Replacements in a minibinder against an SMI1/KNR4 family protein

The target was an SMI1/KNR4 family protein from Flavobacteriaceae.

Target sequence: MFKNIDNSISGVSSKQIIKLKEIIDGKLPSDYIEYLKQYGFVSLKGRDVFGLGNEKFFNALKKTKELQDNFGLKKNFVVLEDVGTESMYLVLNTINGSVYEWTPSGNVKKIYESFKDYVENDF

Starting binder sequence: MKYELLKKYRKYGSDIYLYRVGNYAFKVFVVEEEEGFSFMITASKVDENGEETGSRQFPAYVKKTKSEDEIVEEVVREVLKKVQ

The predicted pose of the binder on its target:
């Protein structure tokens, strides 16, 4: 999926993916599930993409839950990336499979039609 | 060989170190634990155009025998041996 990665920490089994599904509405799109199974998380080109393979570093379940509980993230989103400015995150919409910019003020903007498009265009 | 620490910052409850060593870029994530440090190290080769290629990730756990900064440099040295 990511062309410039020779080796990553292992992705996860169905158990961790089920736990992520339990905290969201909708479904995880198949391209994102492929990512979660193949990669523990990705750090490339100065950017860090949350995954499920490590509980201490860039864990998508923990970060999504944190933003739900403390910053108003709706249950139809999963965190992909912390942009690092203006409290902005890139998030996956679990209803339509598209990638959005999101802020705690509730502003959203679609930037990619799919997780695969996000990977292919930005990495 | 020159080990150049370009930046150290804190994010997501971990310290993050960016190292450059020759044609390799390292991004090191560190979380302090009770008896040691947990590491995730990403090493990438940097080409003539500044593009990162061939990224590899290495987990590690190292006991607190020295400062975090000293242990990070040692871990970068060890990982460099694996990617060269």

All structures and binding outcomes described here were computed by a model, and none was measured.

1. The replacement p.Phe29Asn, in the binder's third strand, made predicted binding far weaker than that of the starting design, which remained the parent. Phe29 had rested against target Ser43, Asp48, Phe57 and Phe58. With asparagine there, the model could not place the binder with confidence. Losing a large ring beside the target's aromatic side chains was a likely cause.

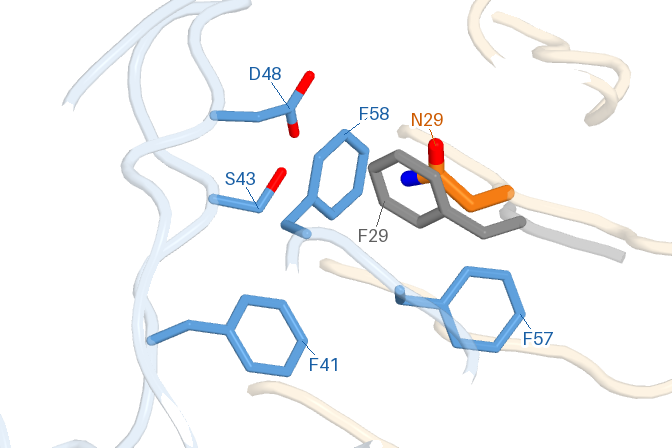
Binder p.Phe29Asn, with the old side chain in gray, the new one in orange, and target Phe41, Ser43, Asp48, Phe57 and Phe58 in blue. In every panel, a dashed line is a polar contact in that particular model; the text goes by what most predictions agree on, which may be fewer bonds.

2. With p.Phe29Thr at the same position, the binder was far less likely to bind, by the model. Again no reliable bound arrangement emerged. Threonine has a methyl group, but it was probably too small to cover the surface that the ring had occupied.

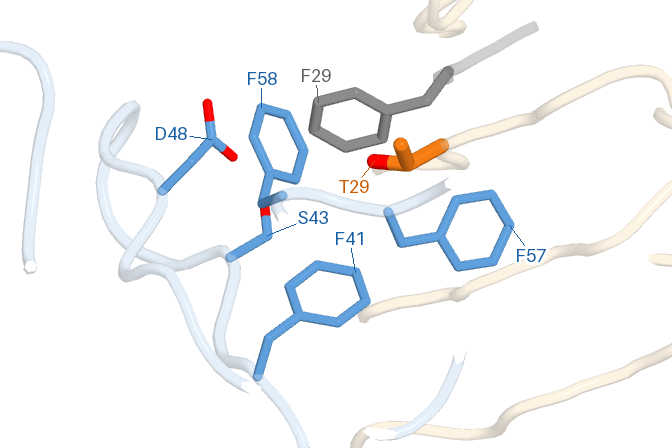
Binder p.Phe29Thr beside target Phe41, Ser43, Asp48, Phe57 and Phe58.

3. The loop mutant p.Gly54Asn was predicted to bind more tightly and became the parent. Gly54 had shared a backbone hydrogen bond with target Asn4, whereas Asn54 made no consistent contact in this structure. Elsewhere, binder Thr42 gained a hydrogen bond to the backbone of target Ser43. The contacts at position 54 itself did not explain the improvement.

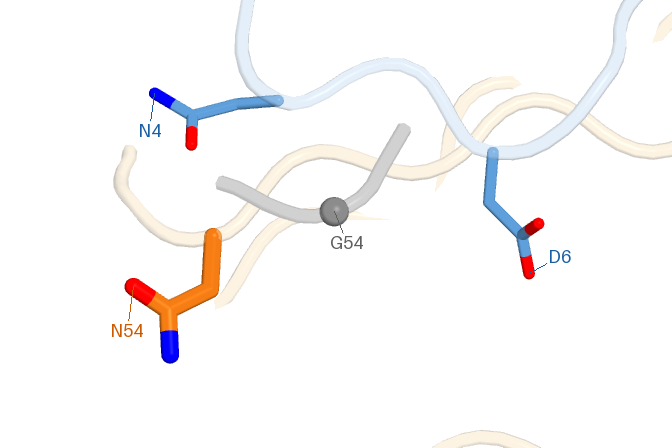
Binder p.Gly54Asn with target Asn4 and Asp6.

4. In another binder loop, p.Tyr12Asp strengthened predicted binding and was carried forward. Tyr12 had lain against target Phe50, Phe58, Lys63 and Asp82, with hydrogen bonds to Asp82 and the Phe58 backbone. Asp12 still touched the phenylalanines and formed a salt bridge with Lys63. Binder Lys11 traded its salt bridge with target Asp82 for packing and a hydrogen bond to that residue's backbone. The new charge pair at Lys63 may have outweighed the lost contacts.

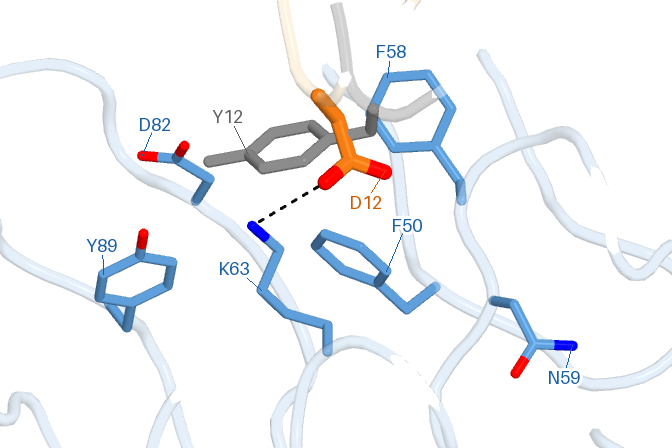
Binder p.Tyr12Asp among target Phe50, Phe58, Asn59, Lys63, Asp82 and Tyr89.

5. Predicted binding was weaker with p.Thr53Tyr, in the binder's fifth strand, and the parent was kept. Threonine and tyrosine alike only grazed target Asn4, so the larger ring added little. Next door, binder Asn54 lost a hydrogen bond to target Asp6 that it made in the current parent, which suggested an indirect cost.

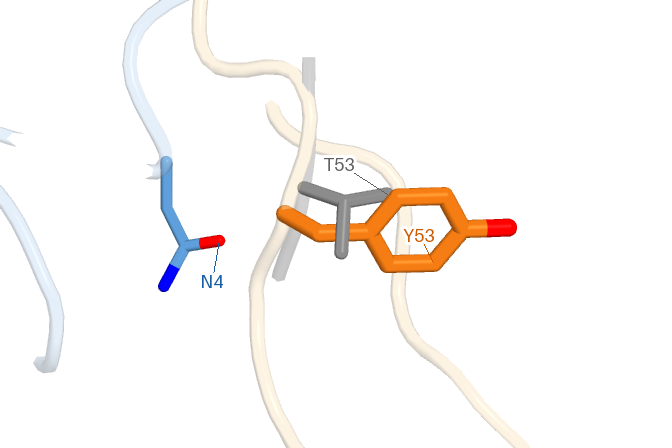
Binder p.Thr53Tyr near target Asn4.

6. The replacement p.Phe29Asn was tried again on the updated parent, and this mutant was predicted to bind far more weakly. Asn29 still reached target Phe57 and Phe58 but lacked the ring's contacts with Phe41, Ser43 and Asp48. Binder Asp12 also came away from target Phe50 and Phe58, so the ring may have helped to seat that loop as well.

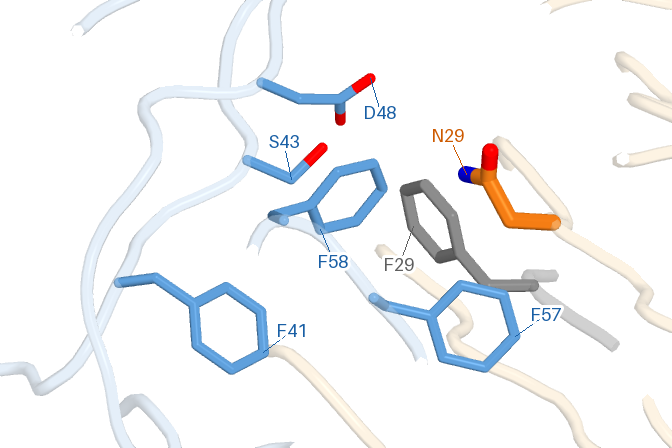
Binder p.Phe29Asn with target Phe41, Ser43, Asp48, Phe57 and Phe58.

7. By the model, p.Glu52Trp in the fifth strand made the binder far less likely to bind, and it was dropped. Glu52 had only brushed target Asn4 and Lys45, while Trp52 settled against Leu44 and Lys45, and new hydrogen bonds formed nearby. However, binder Phe29 lost contact with target Phe41, and binder Lys11 lost its hydrogen bond to the backbone of target Asp82. Accommodating the bulky indole may have shifted the binder away from more valuable contacts.

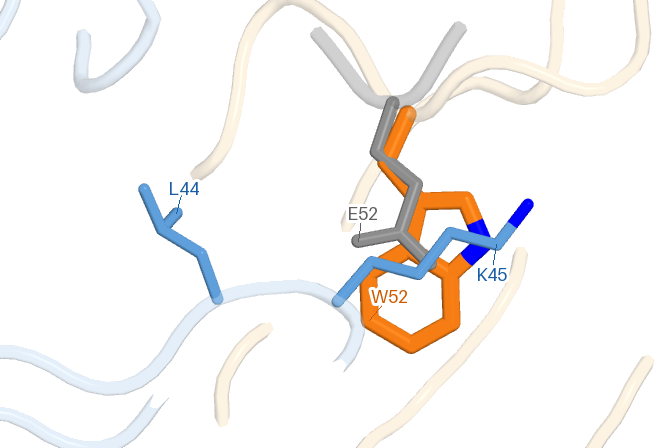
Binder p.Glu52Trp beside target Leu44 and Lys45.

8. The third-strand mutant p.Phe29Ser had far weaker predicted binding than the parent. The model found no trustworthy placement for it, so there were no new contacts to inspect. Serine is small and polar, and it presumably could not stand in for a ring that reached target Phe41, Phe57 and Phe58.

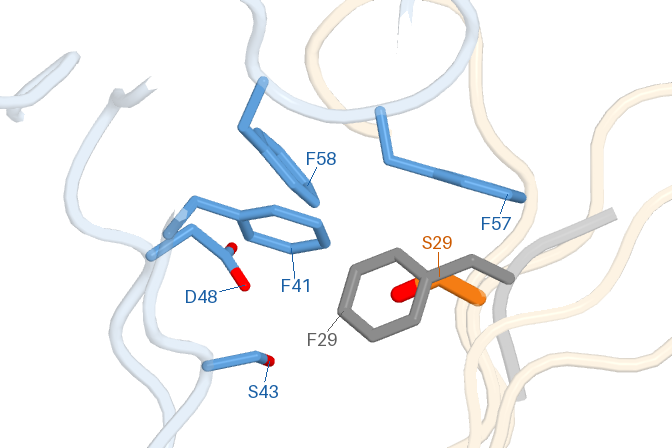
Binder p.Phe29Ser among target Phe41, Ser43, Asp48, Phe57 and Phe58.

9. With the loop replacement p.Asn54His, the binder was predicted to bind more weakly, so asparagine stayed. In the parent, Asn54 touched and hydrogen-bonded to target Asp6 and shared a backbone hydrogen bond with target Asn4. His54 kept the bond to Asp6 and leaned on Asn4, but the backbone bond was gone. The larger imidazole may have fitted this close approach between loops less well.

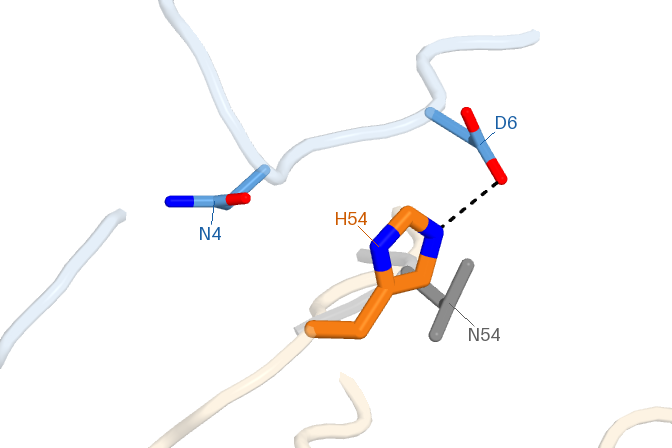
Binder p.Asn54His with target Asn4 and Asp6.

10. In the binder's fourth strand, p.Thr42Phe made predicted binding far stronger, and this mutant became the parent. Thr42 had scarcely reached target Ser43, whereas Phe42 lay across target Phe41, Val42 and Ser43. The ring probably filled unused space and buried nonpolar surface, extending the patch that binder Phe29 and Met40 already formed around target Phe41.

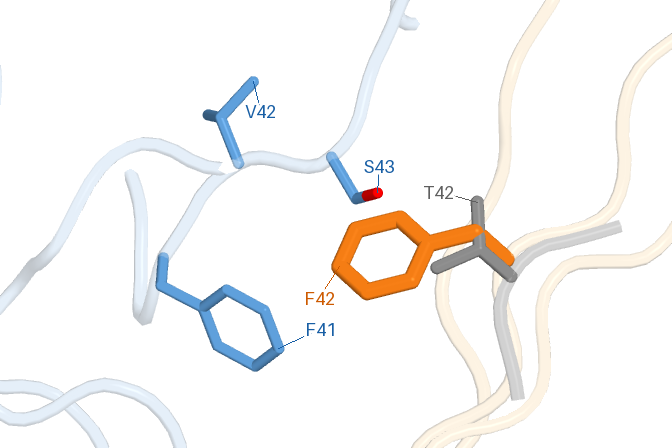
Binder p.Thr42Phe beside target Phe41, Val42 and Ser43.

11. Predicted binding was about the same after p.Ser55Ile, in a binder loop, and the replacement was not kept. Like serine, Ile55 made backbone hydrogen bonds with target Asn4 and Asp6 and touched Ile5. It added packing against target Asn4 and Leu44, but binder Gln57 lost a backbone hydrogen bond to target Asn7. The gain and the loss may have cancelled.

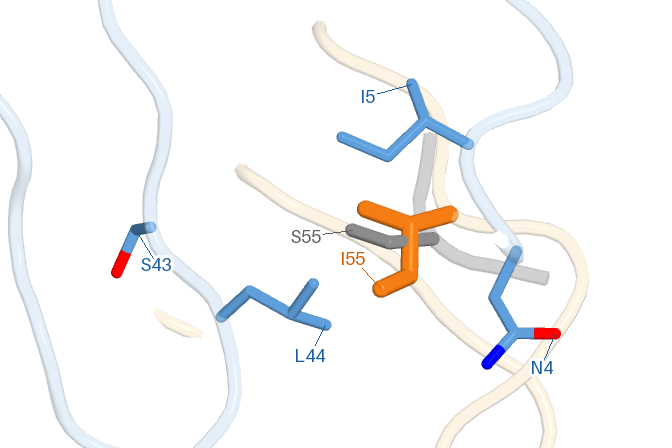
Binder p.Ser55Ile with target Asn4, Ile5, Ser43 and Leu44.

12. The third-strand mutant p.Val30Thr was about as likely to bind as the parent, by the model, and did not displace it. Either residue made only glancing contact with target Phe57. Side chains alternate sides along a strand, so this one probably pointed away from the face that binder Phe29 and Val31 presented to the target.

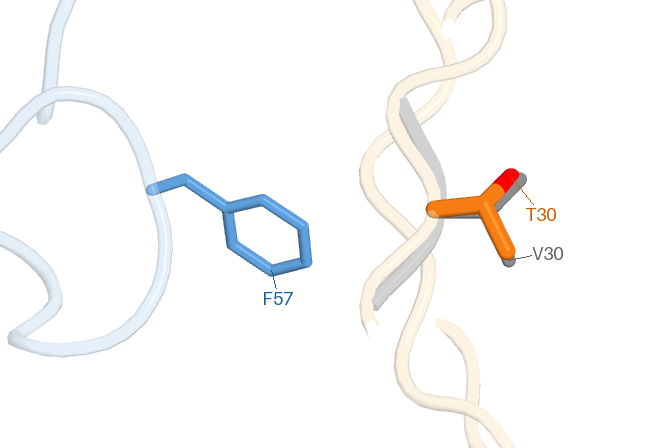
Binder p.Val30Thr near target Phe57.

13. The replacement p.Gln57Glu, in the binder's sixth strand, weakened predicted binding. Gln57 had touched target Ile9, made a backbone hydrogen bond with Asn7 and bonded to the Phe41 backbone. Glu57 instead bonded to target Ser8, Ser10 and the Ile9 backbone, while binder Met40 and Phe42 lost contact with target Ile9 and Val42, respectively. Glutamine's amide can donate a hydrogen bond to a backbone carbonyl and a carboxylate cannot, which may have driven the rearrangement.

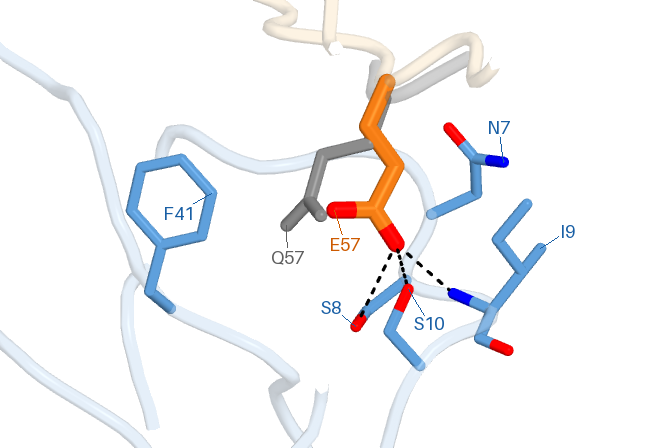
Binder p.Gln57Glu among target Asn7, Ser8, Ile9, Ser10 and Phe41.

14. A binder carrying p.Val31Asp in its third strand was predicted to bind far more weakly. Val31 had sat against target Phe57. Asp31 still touched that ring and added a salt bridge with target Lys56. The cost of stripping water from a carboxylate beside a nonpolar ring probably exceeded what the salt bridge returned.

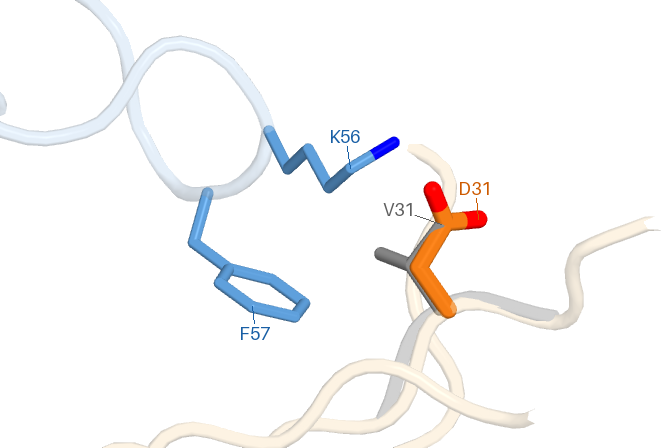
Binder p.Val31Asp beside target Lys56 and Phe57.

15. In the same strand, p.Phe29Val left the binder far less likely to bind, by the model. Val29 retained contact with target Phe57 and Phe58 but not with Phe41, Ser43 or Asp48, and binder Lys11 lost its salt bridge to Asp48. Since nonpolar valine fared badly along with asparagine, threonine and serine, the position seemed to need the size and flat shape of the ring.

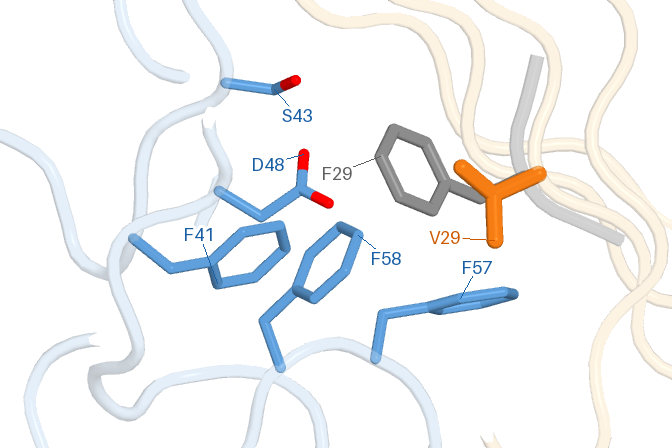
Binder p.Phe29Val with target Phe41, Ser43, Asp48, Phe57 and Phe58.

16. Weaker predicted binding followed p.Lys11Asn, in the binder's first strand. Lys11 had formed a salt bridge with target Asp48, touched Phe58 and Asp82, and hydrogen-bonded to the Asp82 backbone. Asn11 kept only the contact with Phe58. A shorter, neutral side chain was probably a poorer match for this acidic part of the target.

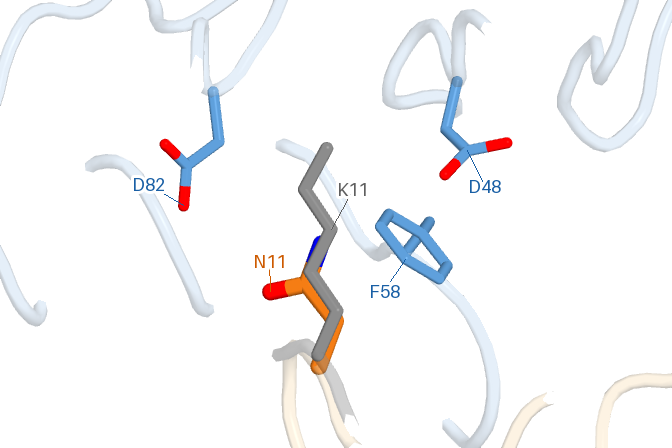
Binder p.Lys11Asn among target Asp48, Phe58 and Asp82.

17. The third-strand mutant p.Lys27Asn was predicted to bind more weakly than the parent. Both residues hydrogen-bonded to target Ser43, but only lysine formed a salt bridge with target Asp48. As at position 11, the result suggested that positive charge near Asp48 was useful.

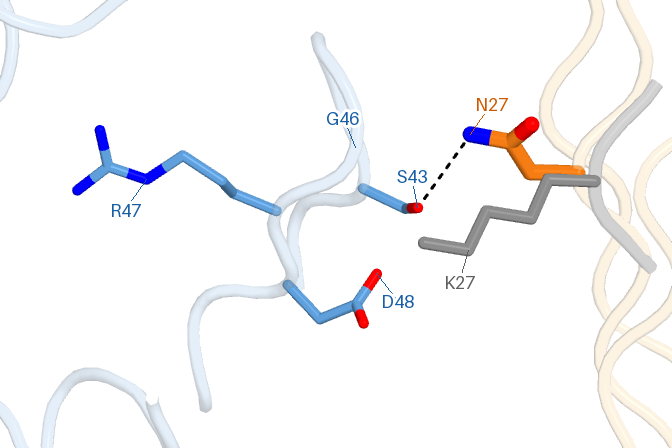
Binder p.Lys27Asn with target Ser43, Gly46, Arg47 and Asp48.

18. With p.Glu33Gln, in a binder loop, predicted binding was essentially unchanged, and the parent stood. Gln33 lay against target Lys56 as Glu33 had, but without the salt bridge. That charge pair apparently contributed little, as is common when water can compete for both partners.

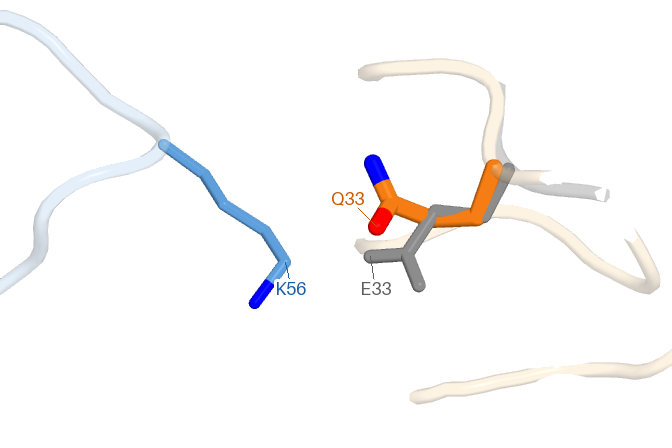
Binder p.Glu33Gln beside target Lys56.

The best design overall was mutant 10, which combined p.Gly54Asn, p.Tyr12Asp and p.Thr42Phe. It was predicted to bind far more tightly than the starting design, and its interface was modelled with confidence.

Final binder sequence: MKYELLKKYRKDGSDIYLYRVGNYAFKVFVVEEEEGFSFMIFASKVDENGEETNSRQFPAYVKKTKSEDEIVEEVVREVLKKVQ

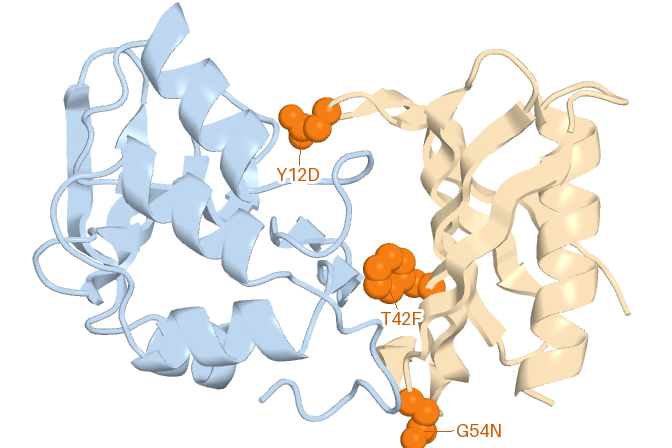
The whole final complex, with the target in pale blue, the binder in pale orange, and the changed binder side chains Asp12, Phe42 and Asn54 as orange spheres.

The predictions favored a binder with a nonpolar strand face covering target Ile9, Phe41, Val42, Phe57 and Phe58. On the binder, this meant phenylalanine at positions 29 and 42 and a nonpolar residue such as valine at 31. Binder Met40 joined the same patch, although it was never varied.

Around that core, the model preferred binder lysines at 11 and 27 facing target Asp48, aspartate at 12 facing target Lys63, asparagine at 54 beside the target's N-terminal loop, and glutamine at 57 reaching the backbone of target Phe41. Binder positions 30, 33 and 55 tolerated the replacements tried.

The predictions argued most strongly against a small side chain at binder position 29, a negative charge at 31 and tryptophan at 52. They also disfavored tyrosine at 53, histidine at 54, glutamate at 57 and the loss of either lysine. An added contact tended not to pay when it disturbed the nonpolar core.